User: The target is cytoplasmic tryptophan–tRNA ligase from a eukaryote: MTGADPAAAAPAPAEASAGGAGGENAGERKAGEAEQSAGEGEQVVTPWEVSAEGGIDYNKLIEQFGCQRLEPALIARMEKLTGARAHPFLRRGIFFAHRDFDKILDAVEKGERFYLYTGRGPSSEALHLGHLIPFMFTKWLQEAFKVPLVIQLTDDEKYLWKSMSVDEARRLARENAKDIIACGFDVARTFIFCDFDYVGGDFYQNIVKIARCVTLNQARGIFGFDGEDCIGKVGFPPVQAAPACPSSFPHLFGRKNEVRCLIPHAIDQDPYFRMTRDCAPRPGLPQARAHRVTLLPRAAGREWEDECK

The starting design is a 71-residue minibinder: GERRTLRRGDYVLVEEYDVDEDDVETLRMTIRNLATGDELIAEVTLPPLDQPEKDRFRLTVNGKVRTYRFQ

Backbone model:
Amino acid sequence: MTGADPAAAAPAPAEASAGGAGGENAGERKAGEAEQSAGEGEQVVTPWEVSAEGGIDYNKLIEQFGCQRLEPALIARMEKLTGARAHPFLRRGIFFAHRDFDKILDAVEKGERFYLYTGRGPSSEALHLGHLIPFMFTKWLQEAFKVPLVIQLTDDEKYLWKSMSVDEARRLARENAKDIIACGFDVARTFIFCDFDYVGGDFYQNIVKIARCVTLNQARGIFGFDGEDCIGKVGFPPVQAAPACPSSFPHLFGRKNEVRCLIPHAIDQDPYFRMTRDCAPRPGLPQARAHRVTLLPRAAGREWEDECK
Amino acid sequence: GERRTLRRGDYVLVEEYDVDEDDVETLRMTIRNLATGDELIAEVTLPPLDQPEKDRFRLTVNGKVRTYRFQ
Repeated sequence: MTGADPAAAAPAPAEASAGGAGGENAGERKAGEAEQSAGEGEQVVTPWEVSAEGGIDYNKLIEQFGCQRLEPALIARMEKLTGARAHPFLRRGIFFAHRDFDKILDAVEKGERFYLYTGRGPSSEALHLGHLIPFMFTKWLQEAFKVPLVIQLTDDEKYLWKSMSVDEARRLARENAKDIIACGFDVARTFIFCDFDYVGGDFYQNIVKIARCVTLNQARGIFGFDGEDCIGKVGFPPVQAAPACPSSFPHLFGRKNEVRCLIPHAIDQDPYFRMTRDCAPRPGLPQARAHRVTLLPRAAGREWEDECK
Repeated sequence: GERRTLRRGDYVLVEEYDVDEDDVETLRMTIRNLATGDELIAEVTLPPLDQPEKDRFRLTVNGKVRTYRFQ
């Protein structure tokens, strides 16, 4: 959130506030404190990294986010259906909660498709915790389930929130795409796109349909926008919500649009899912809640580090 | 330990998984660009689950170590 809003309209993974846990609901902050402080970015670098003192009450987070604990039995079922041993992040409870992951496993059991989605705001820092941990886990999910993966690079978001040109935002996105490919995702099953290149067609229709369901007051309450934020920022959240609708990608899913989307995301991404959850069912509108499946990781706090010499 | 090597154009990816005699798990990803010689070695070290520090992990990127704690 440029201009001081504490709930940035797209807490980009690289820009995530570490205190994004449920205790931040009173944190609808005014513009004067966001990225303006020279020191604020120093404290939080990823959605998985936090600088908050004290523990996080995960029971409260589960209730707040309307999710369920990721039980060992569900993990064991996943192992049976995929034939893959669970990733250490699952076995260790690092991914601790889910919403509707059992429905993903039901689909696998029936031989039905789903896809993975993850998004990233382009940054100059190629490999830090906020990128590496989700990429390692998402790559494992793709391999275990043998499903398509959609990766959104939000160069438009970067342009809206940062002082840079469109050309620079696009360049960062293209460079980040190379880093993502190098992480060894299955290129035959992976679709990487930049918003400036791809927004249009069916994807744009989904953006508009989602935007029609959200009032300005709702956007202000969910994302913390205020009157000094440009209208482009207010209009961005549907852009990051639309990838969970399979009709956004007809080249991947054809005309079949009843495909669930599994999103391993940090708690700071919950405003996007709250926004789509509150959309009333309407003819032709993507069913965001029915299509969105989440896996939630624990937040991580950075401790003292030693630099190897 | 387990080791897997993949090639993506000019990039070679080596993935390694090890469990040592102290039950410390290590996940390592090495990415080398054969055209430039650039190399990234990223390693996640996870302590034994039966230890008090089980929620700590170490991330090492090209020799620089950072320690994190899951909350």

How does it sit?

Reply: Every structure and outcome here comes from prediction, not measurement. The binder lays its strands across the target's helices, covering target Leu129, Leu132 and Met136. Binder Glu25 forms salt bridges with target Arg91 and Arg92, while strand 6 pairs with the target backbone at Gly301 and Glu303. Each variant edits the best binder so far, the template.

User: Leu40 touches target Leu127, and Arg69 touches target Gly301 and Glu303. Is Leu40Ser with Arg69Thr favourable?

Reply: It is predicted to be neutral, so the template stays. Ser40 retains the contact, while Thr69 keeps the backbone pairing and hydrogen-bonds to target Glu303, so little seems lost.

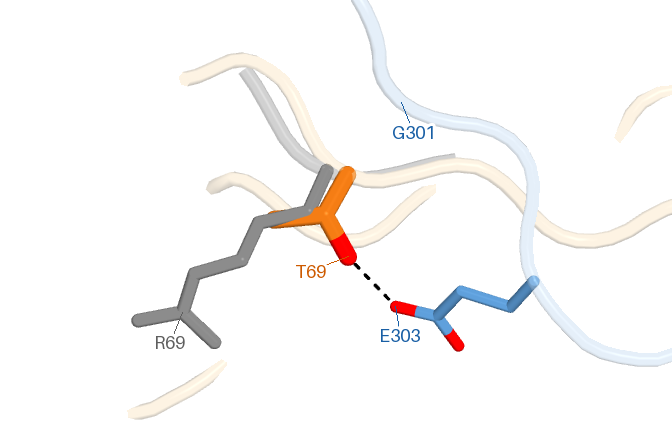
Arg69Thr beside target Gly301 and Glu303, with the old side chain gray, the new orange and the target's residues blue. In every panel, a dashed line is a polar contact in that particular model; the discussion ignores those that don't recur across predictions.

User: Leu6, on strand 1, grazes target Gly184. Is Leu6Ile bad news?

Reply: No, the prediction is neutral. Ile6 only brushes target Lys139 and Gly184, probably too lightly to matter.

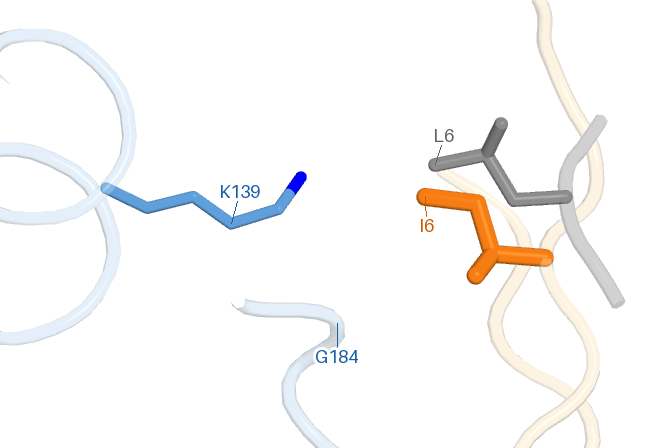
Leu6Ile beside target Lys139 and Gly184.

User: On strand 3, Glu25 pairs with target Arg91 and Arg92, and Leu27 rests on target Pro88 and Met136. Would Glu25Asn with Leu27Gln improve on the template?

Reply: No, a large predicted setback, with no reliable placement of the binder. Removing both a charge and a hydrophobic contact may undo an anchor.

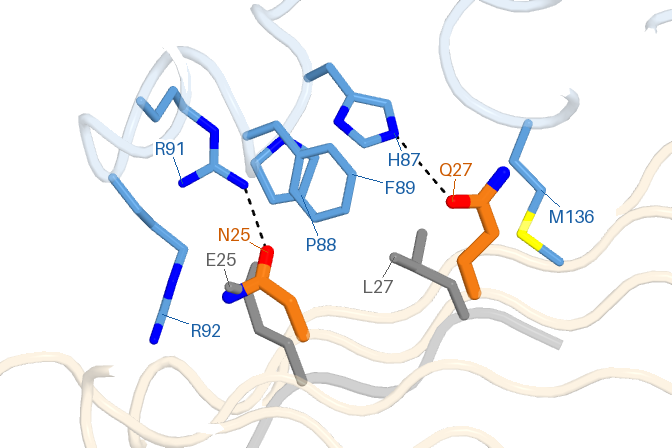
Glu25Asn and Leu27Gln near target Pro88, Arg91, Arg92 and Met136.

User: Thr67 pairs with the backbone of target Glu303. What is the predicted effect of Thr67Ile?

Reply: None. Ile67 adds contact with target Trp304 and keeps the pairing, which presumably depends little on the side chain.

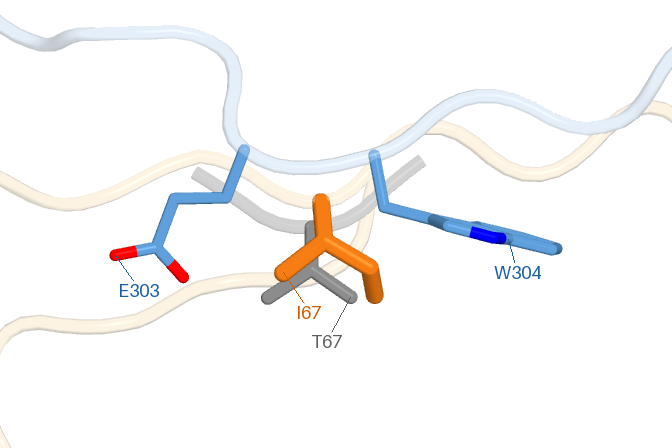
Thr67Ile with target Glu303 and Trp304.

User: Tyr17 skims target Arg85, Pro88 and Arg91, loop residue Gly63 has no lasting contact, and Val65 skims target Glu305 and Asp306. Are Tyr17Trp, Gly63Glu and Val65Arg favourable together?

Reply: They are computed to be neutral, though the binder shifts. Trp17 meets target Pro88, Glu63 grazes target His128 and Leu129, and Arg65 finds no partner. Gains and losses elsewhere may cancel.

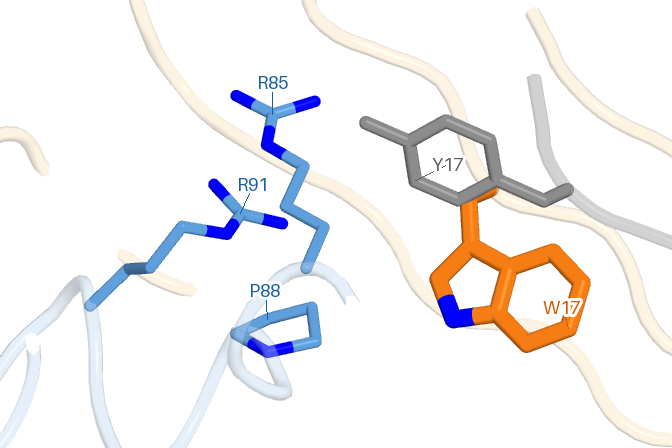
Tyr17Trp near target Arg85, Pro88 and Arg91.

User: Val44, on strand 4, lies against target Met136. Is Val44Thr bad news?

Reply: Yes, predicted binding suffers, and the pose becomes uncertain. Threonine is close to valine in shape, but its hydroxyl probably suits this oily surface poorly.

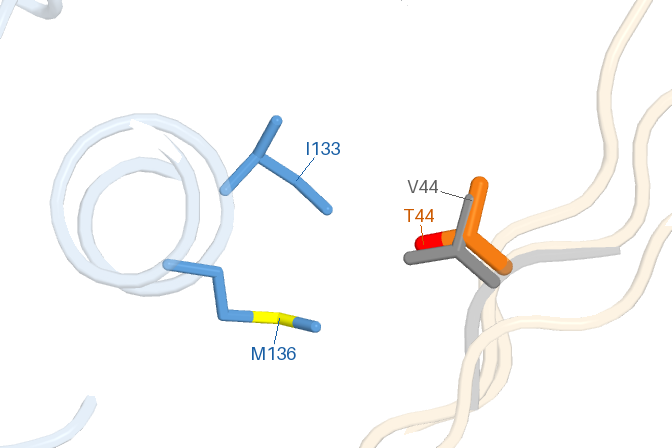
Val44Thr beside target Ile133 and Met136.

User: Val19, on strand 2, makes no consistent contact. Would switching to Val19Glu help?

Reply: Yes, a large predicted improvement, and this becomes the template. Glu19 forms a salt bridge with target Arg85, and binder Asp23 engages target Arg92. An idle position now carries an acid, which likely complements this arginine-rich patch.

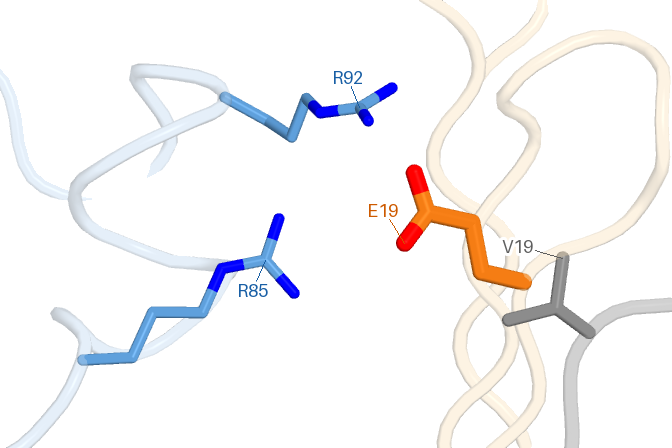
Val19Glu with target Arg85 and Arg92.

User: Leu27 now contacts target Pro88, Phe89 and Met136. A verdict on the predicted effect of Leu27Gln alone?

Reply: Decline. Gln27 hydrogen-bonds to target His87 and still reaches Met136, but leaves the target's Pro88 and Phe89. The polar bond apparently cannot repay the lost packing.

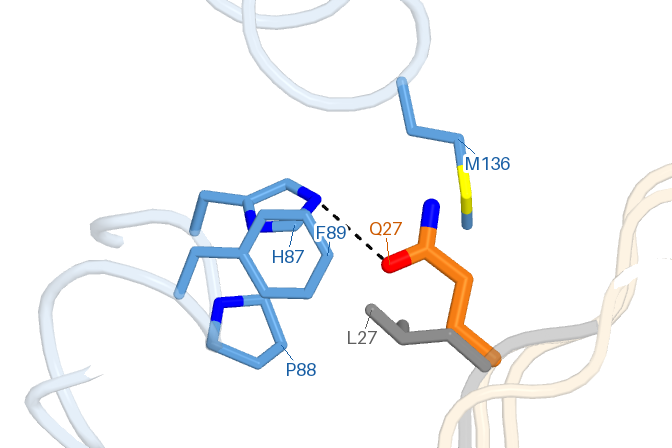
Leu27Gln among target His87, Pro88, Phe89 and Met136.

User: Beside Leu27, Leu46 touches target Pro88, Phe89, Arg92 and Ile94, while Phe57 touches target Leu129, Leu132 and Ile133. Are Leu27Phe, Leu46Tyr and Phe57Leu favourable together?

Reply: No, they are predicted to be strongly unfavourable. Phe27 keeps only target Met136, Tyr46 loses target Phe89 and Ile94, and Leu57 loses target Leu132. Shape seems to matter as well as hydrophobicity, though no single edit can be blamed.

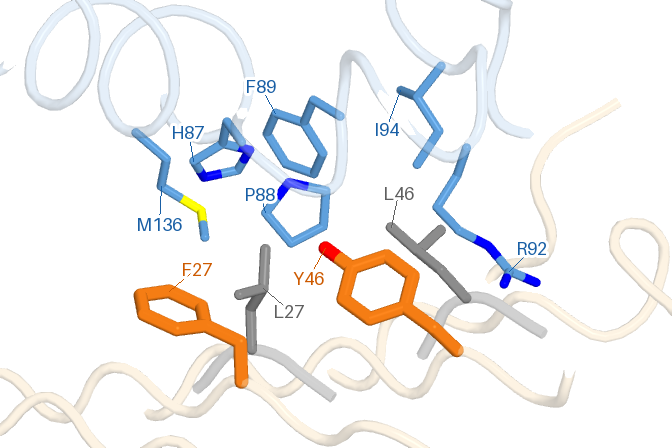
Leu46Tyr and Leu27Phe near target Pro88, Phe89, Arg92, Ile94 and Met136.

User: Met29, on strand 3, touches target Met136, and Tyr68 touches target Leu129, Gly301 and Arg302. Is Met29Trp with Tyr68Trp bad news?

Reply: No, good news: modelled binding rises, and both enter the template. Trp29 spans target Leu132, Phe135, Met136, Lys139 and Cys183, while Trp68 keeps only target Leu129. The broad ring at 29 is a plausible reason, but this variant cannot separate the edits.

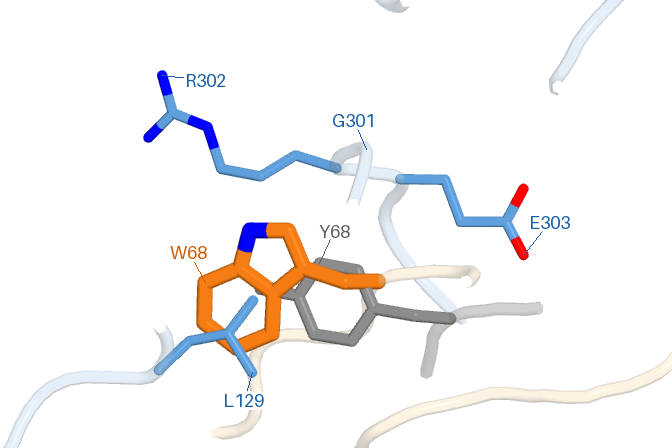
Tyr68Trp beside target Leu129, Gly301 and Arg302.

User: Leu59, on strand 5, now touches target His128, and Thr67 touches target Glu305. Would Leu59Val with Thr67His be an improvement?

Reply: No, the predicted change is lateral. The binder shifts, Val59 meets target Ile133, and His67 has no stable partner. Hydrophobic contacts seem merely to be traded.

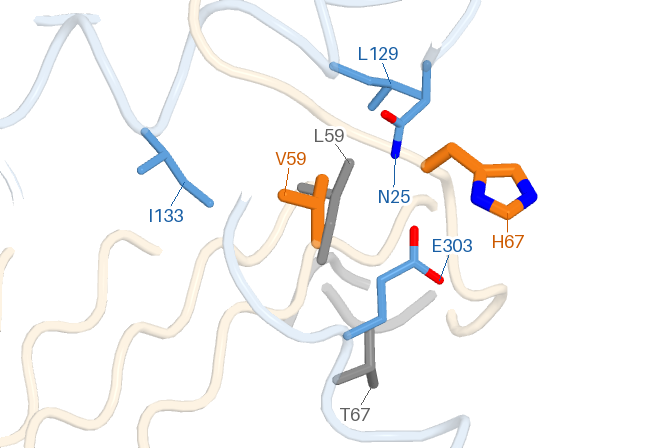
Thr67His and Leu59Val near target Leu129, Ile133 and Glu303, with the old binder laid onto the new pose.

User: Tyr17 still skims the target, Leu40 touches target Leu127 and Leu132, and Arg56 currently lacks a firm contact. What is the prediction for Tyr17His, Leu40Phe and Arg56Tyr?

Reply: Decline, and a steep one. The binder moves, none of the new residues holds a contact, and binder Arg4 loses its salt bridge to target Glu143. Phe40 may be too bulky, but the edits are confounded.

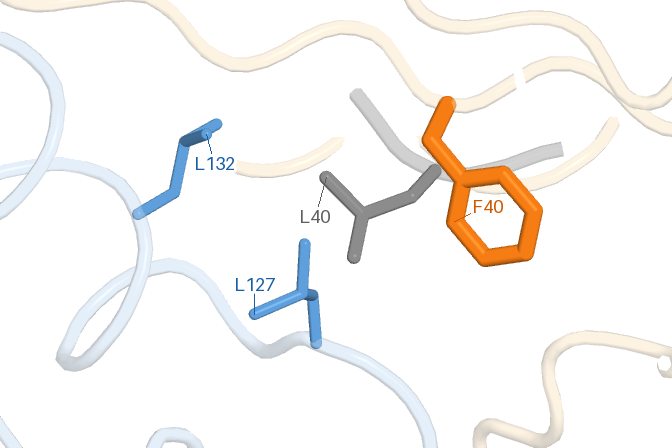
Leu40Phe with target Leu127 and Leu132.

User: Loop residue Pro47 hydrogen-bonds through its backbone to target Arg92, Val61 on strand 5 has no regular partner, and Trp68 touches target Leu129. Are Pro47Arg, Val61Arg and Trp68Tyr favourable?

Reply: Yes, favourable in the prediction, and all are carried forward. Arg47 keeps the backbone bond. Arg61 lies against target Ala126 and bonds to the backbone of target Leu127, and the restored Tyr68 regains target Gly301 and Arg302. Either gain could contribute.

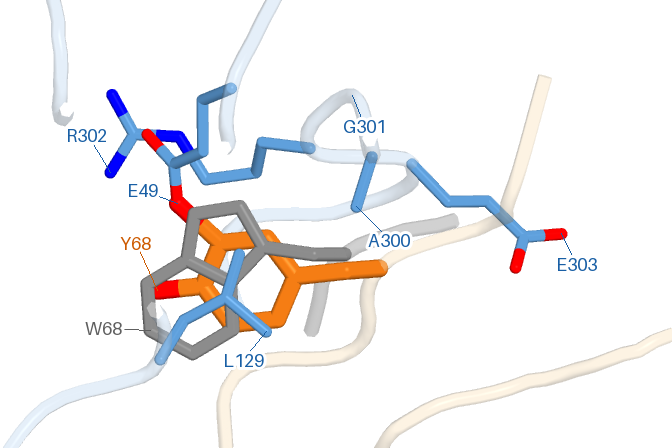
Trp68Tyr near target Leu129, Gly301 and Arg302.

User: Trp29 covers target Leu132, Phe135, Met136, Lys139 and Cys183. Is Trp29Phe bad news?

Reply: Yes, expected binding drops. Phe29 misses target Phe135 and Lys139, suggesting that the smaller ring cannot fill the site.

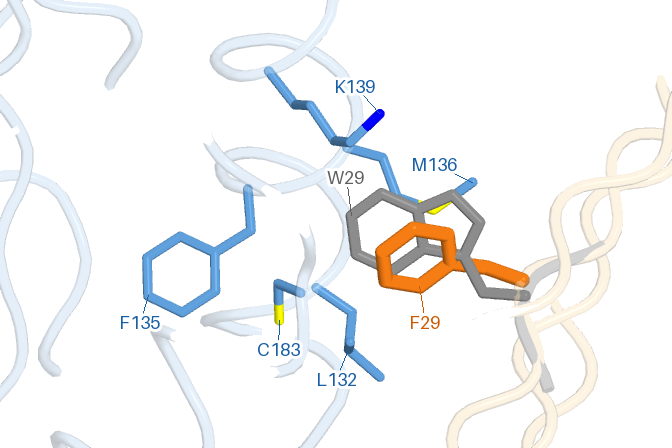
Trp29Phe among target Leu132, Phe135, Met136, Lys139 and Cys183.

User: Would Trp29Gln, at that same site, improve on the template?

Reply: No, a predicted setback. Gln29 hydrogen-bonds to the backbone of target Cys183 but gives up the ring's packing, again pointing to a need for broad nonpolar surface.

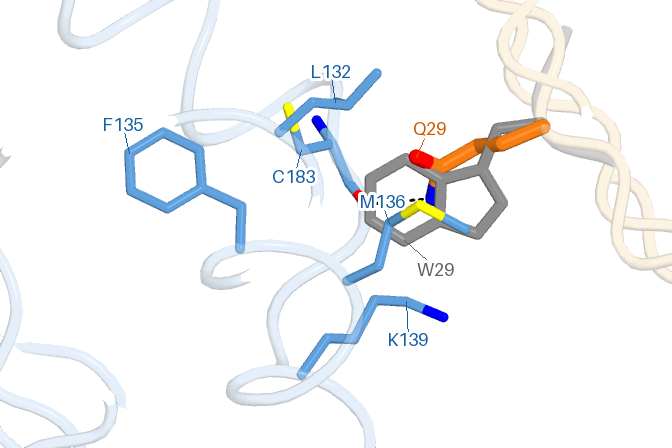
Trp29Gln among target Leu132, Phe135, Met136, Lys139 and Cys183.

User: Glu15 pairs with target Lys139, Glu19 with target Arg85 and Arg92, and Arg61 touches target Ala126 and Leu127. What is predicted for Glu15Tyr, Glu19Lys and Arg61Leu?

Reply: Decline, by a wide margin. Tyr15 loses the salt bridge, Lys19 puts positive charge beside the target arginines, and Leu61 only grazes target Ala126. Repulsion probably contributes, though its share is unknown.

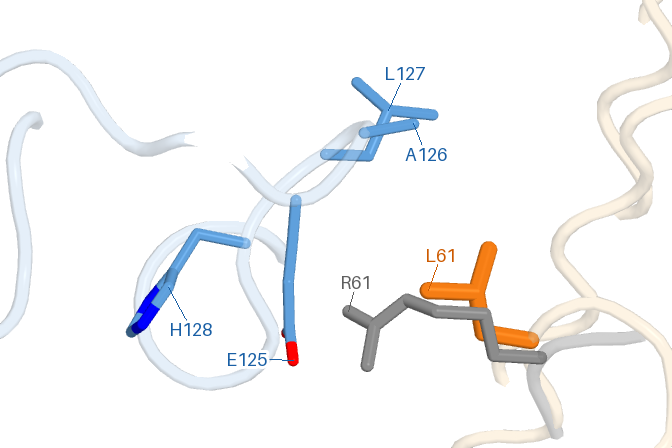
Arg61Leu beside target Ala126 and Leu127.

User: Leu27 rests on target Pro88, Trp29 fills its site, and Tyr68 touches target Leu129, Gly301 and Arg302. Are Leu27Ile, Trp29Gln and Tyr68Phe favourable?

Reply: No, they are computed to be very unfavourable. Ile27 adds target Phe89, but Gln29 keeps only target Met136 and Phe68 only target Leu129. Trp29Gln alone costs less, so the other edits probably add to the loss.

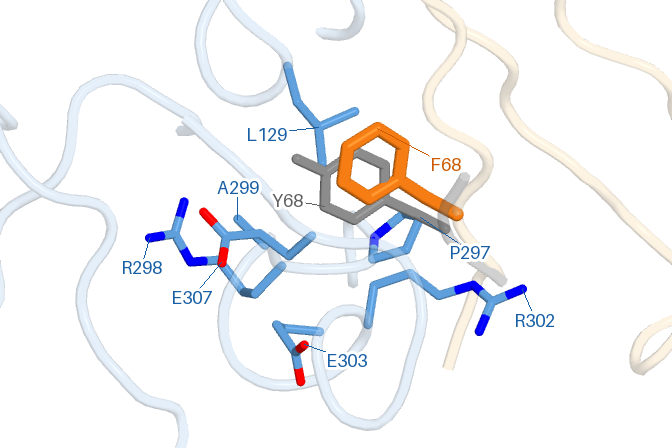
Tyr68Phe near target Leu129, Arg302 and Glu303.

User: Which design is best overall?

Reply: The one carrying Val19Glu, Met29Trp, Pro47Arg and Val61Arg: GERRTLRRGDYVLVEEYDEDEDDVETLRWTIRNLATGDELIAEVTLRPLDQPEKDRFRLTRNGKVRTYRFQ

It is predicted to bind far better than the start, with a confidently modelled interface.

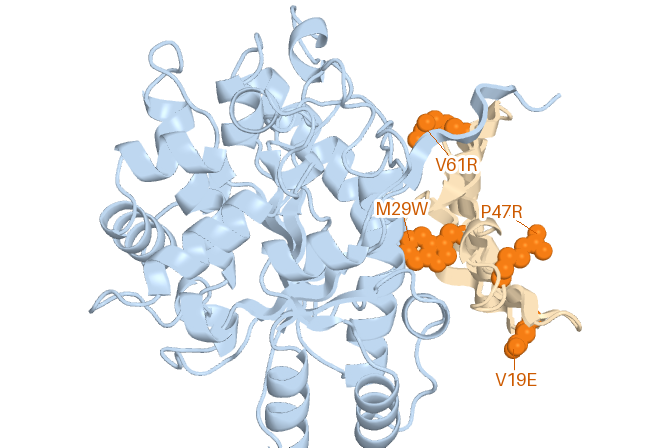
The final complex, with the target pale blue, the binder pale orange and side chains that differ from the start as orange spheres.

User: What does this target want from a binder?

Reply: The predictions favour acids at binder positions 19 and 25, facing target Arg85, Arg91 and Arg92, and tryptophan at 29 against the hydrophobic helix face. Around these they favour keeping binder Leu27 and Val44 and, on evidence from combined edits only, Glu15, Leu46, Phe57, Arg61 and Tyr68. Strand 6 supplies backbone pairing and tolerates changes at 67 and 69.

They disfavour polar replacements at 27, 29 and 44 and a smaller ring at 29. Positive charge at 19 and bulky aromatics at 27, 40 and 46 also look risky, though each appears only alongside other edits.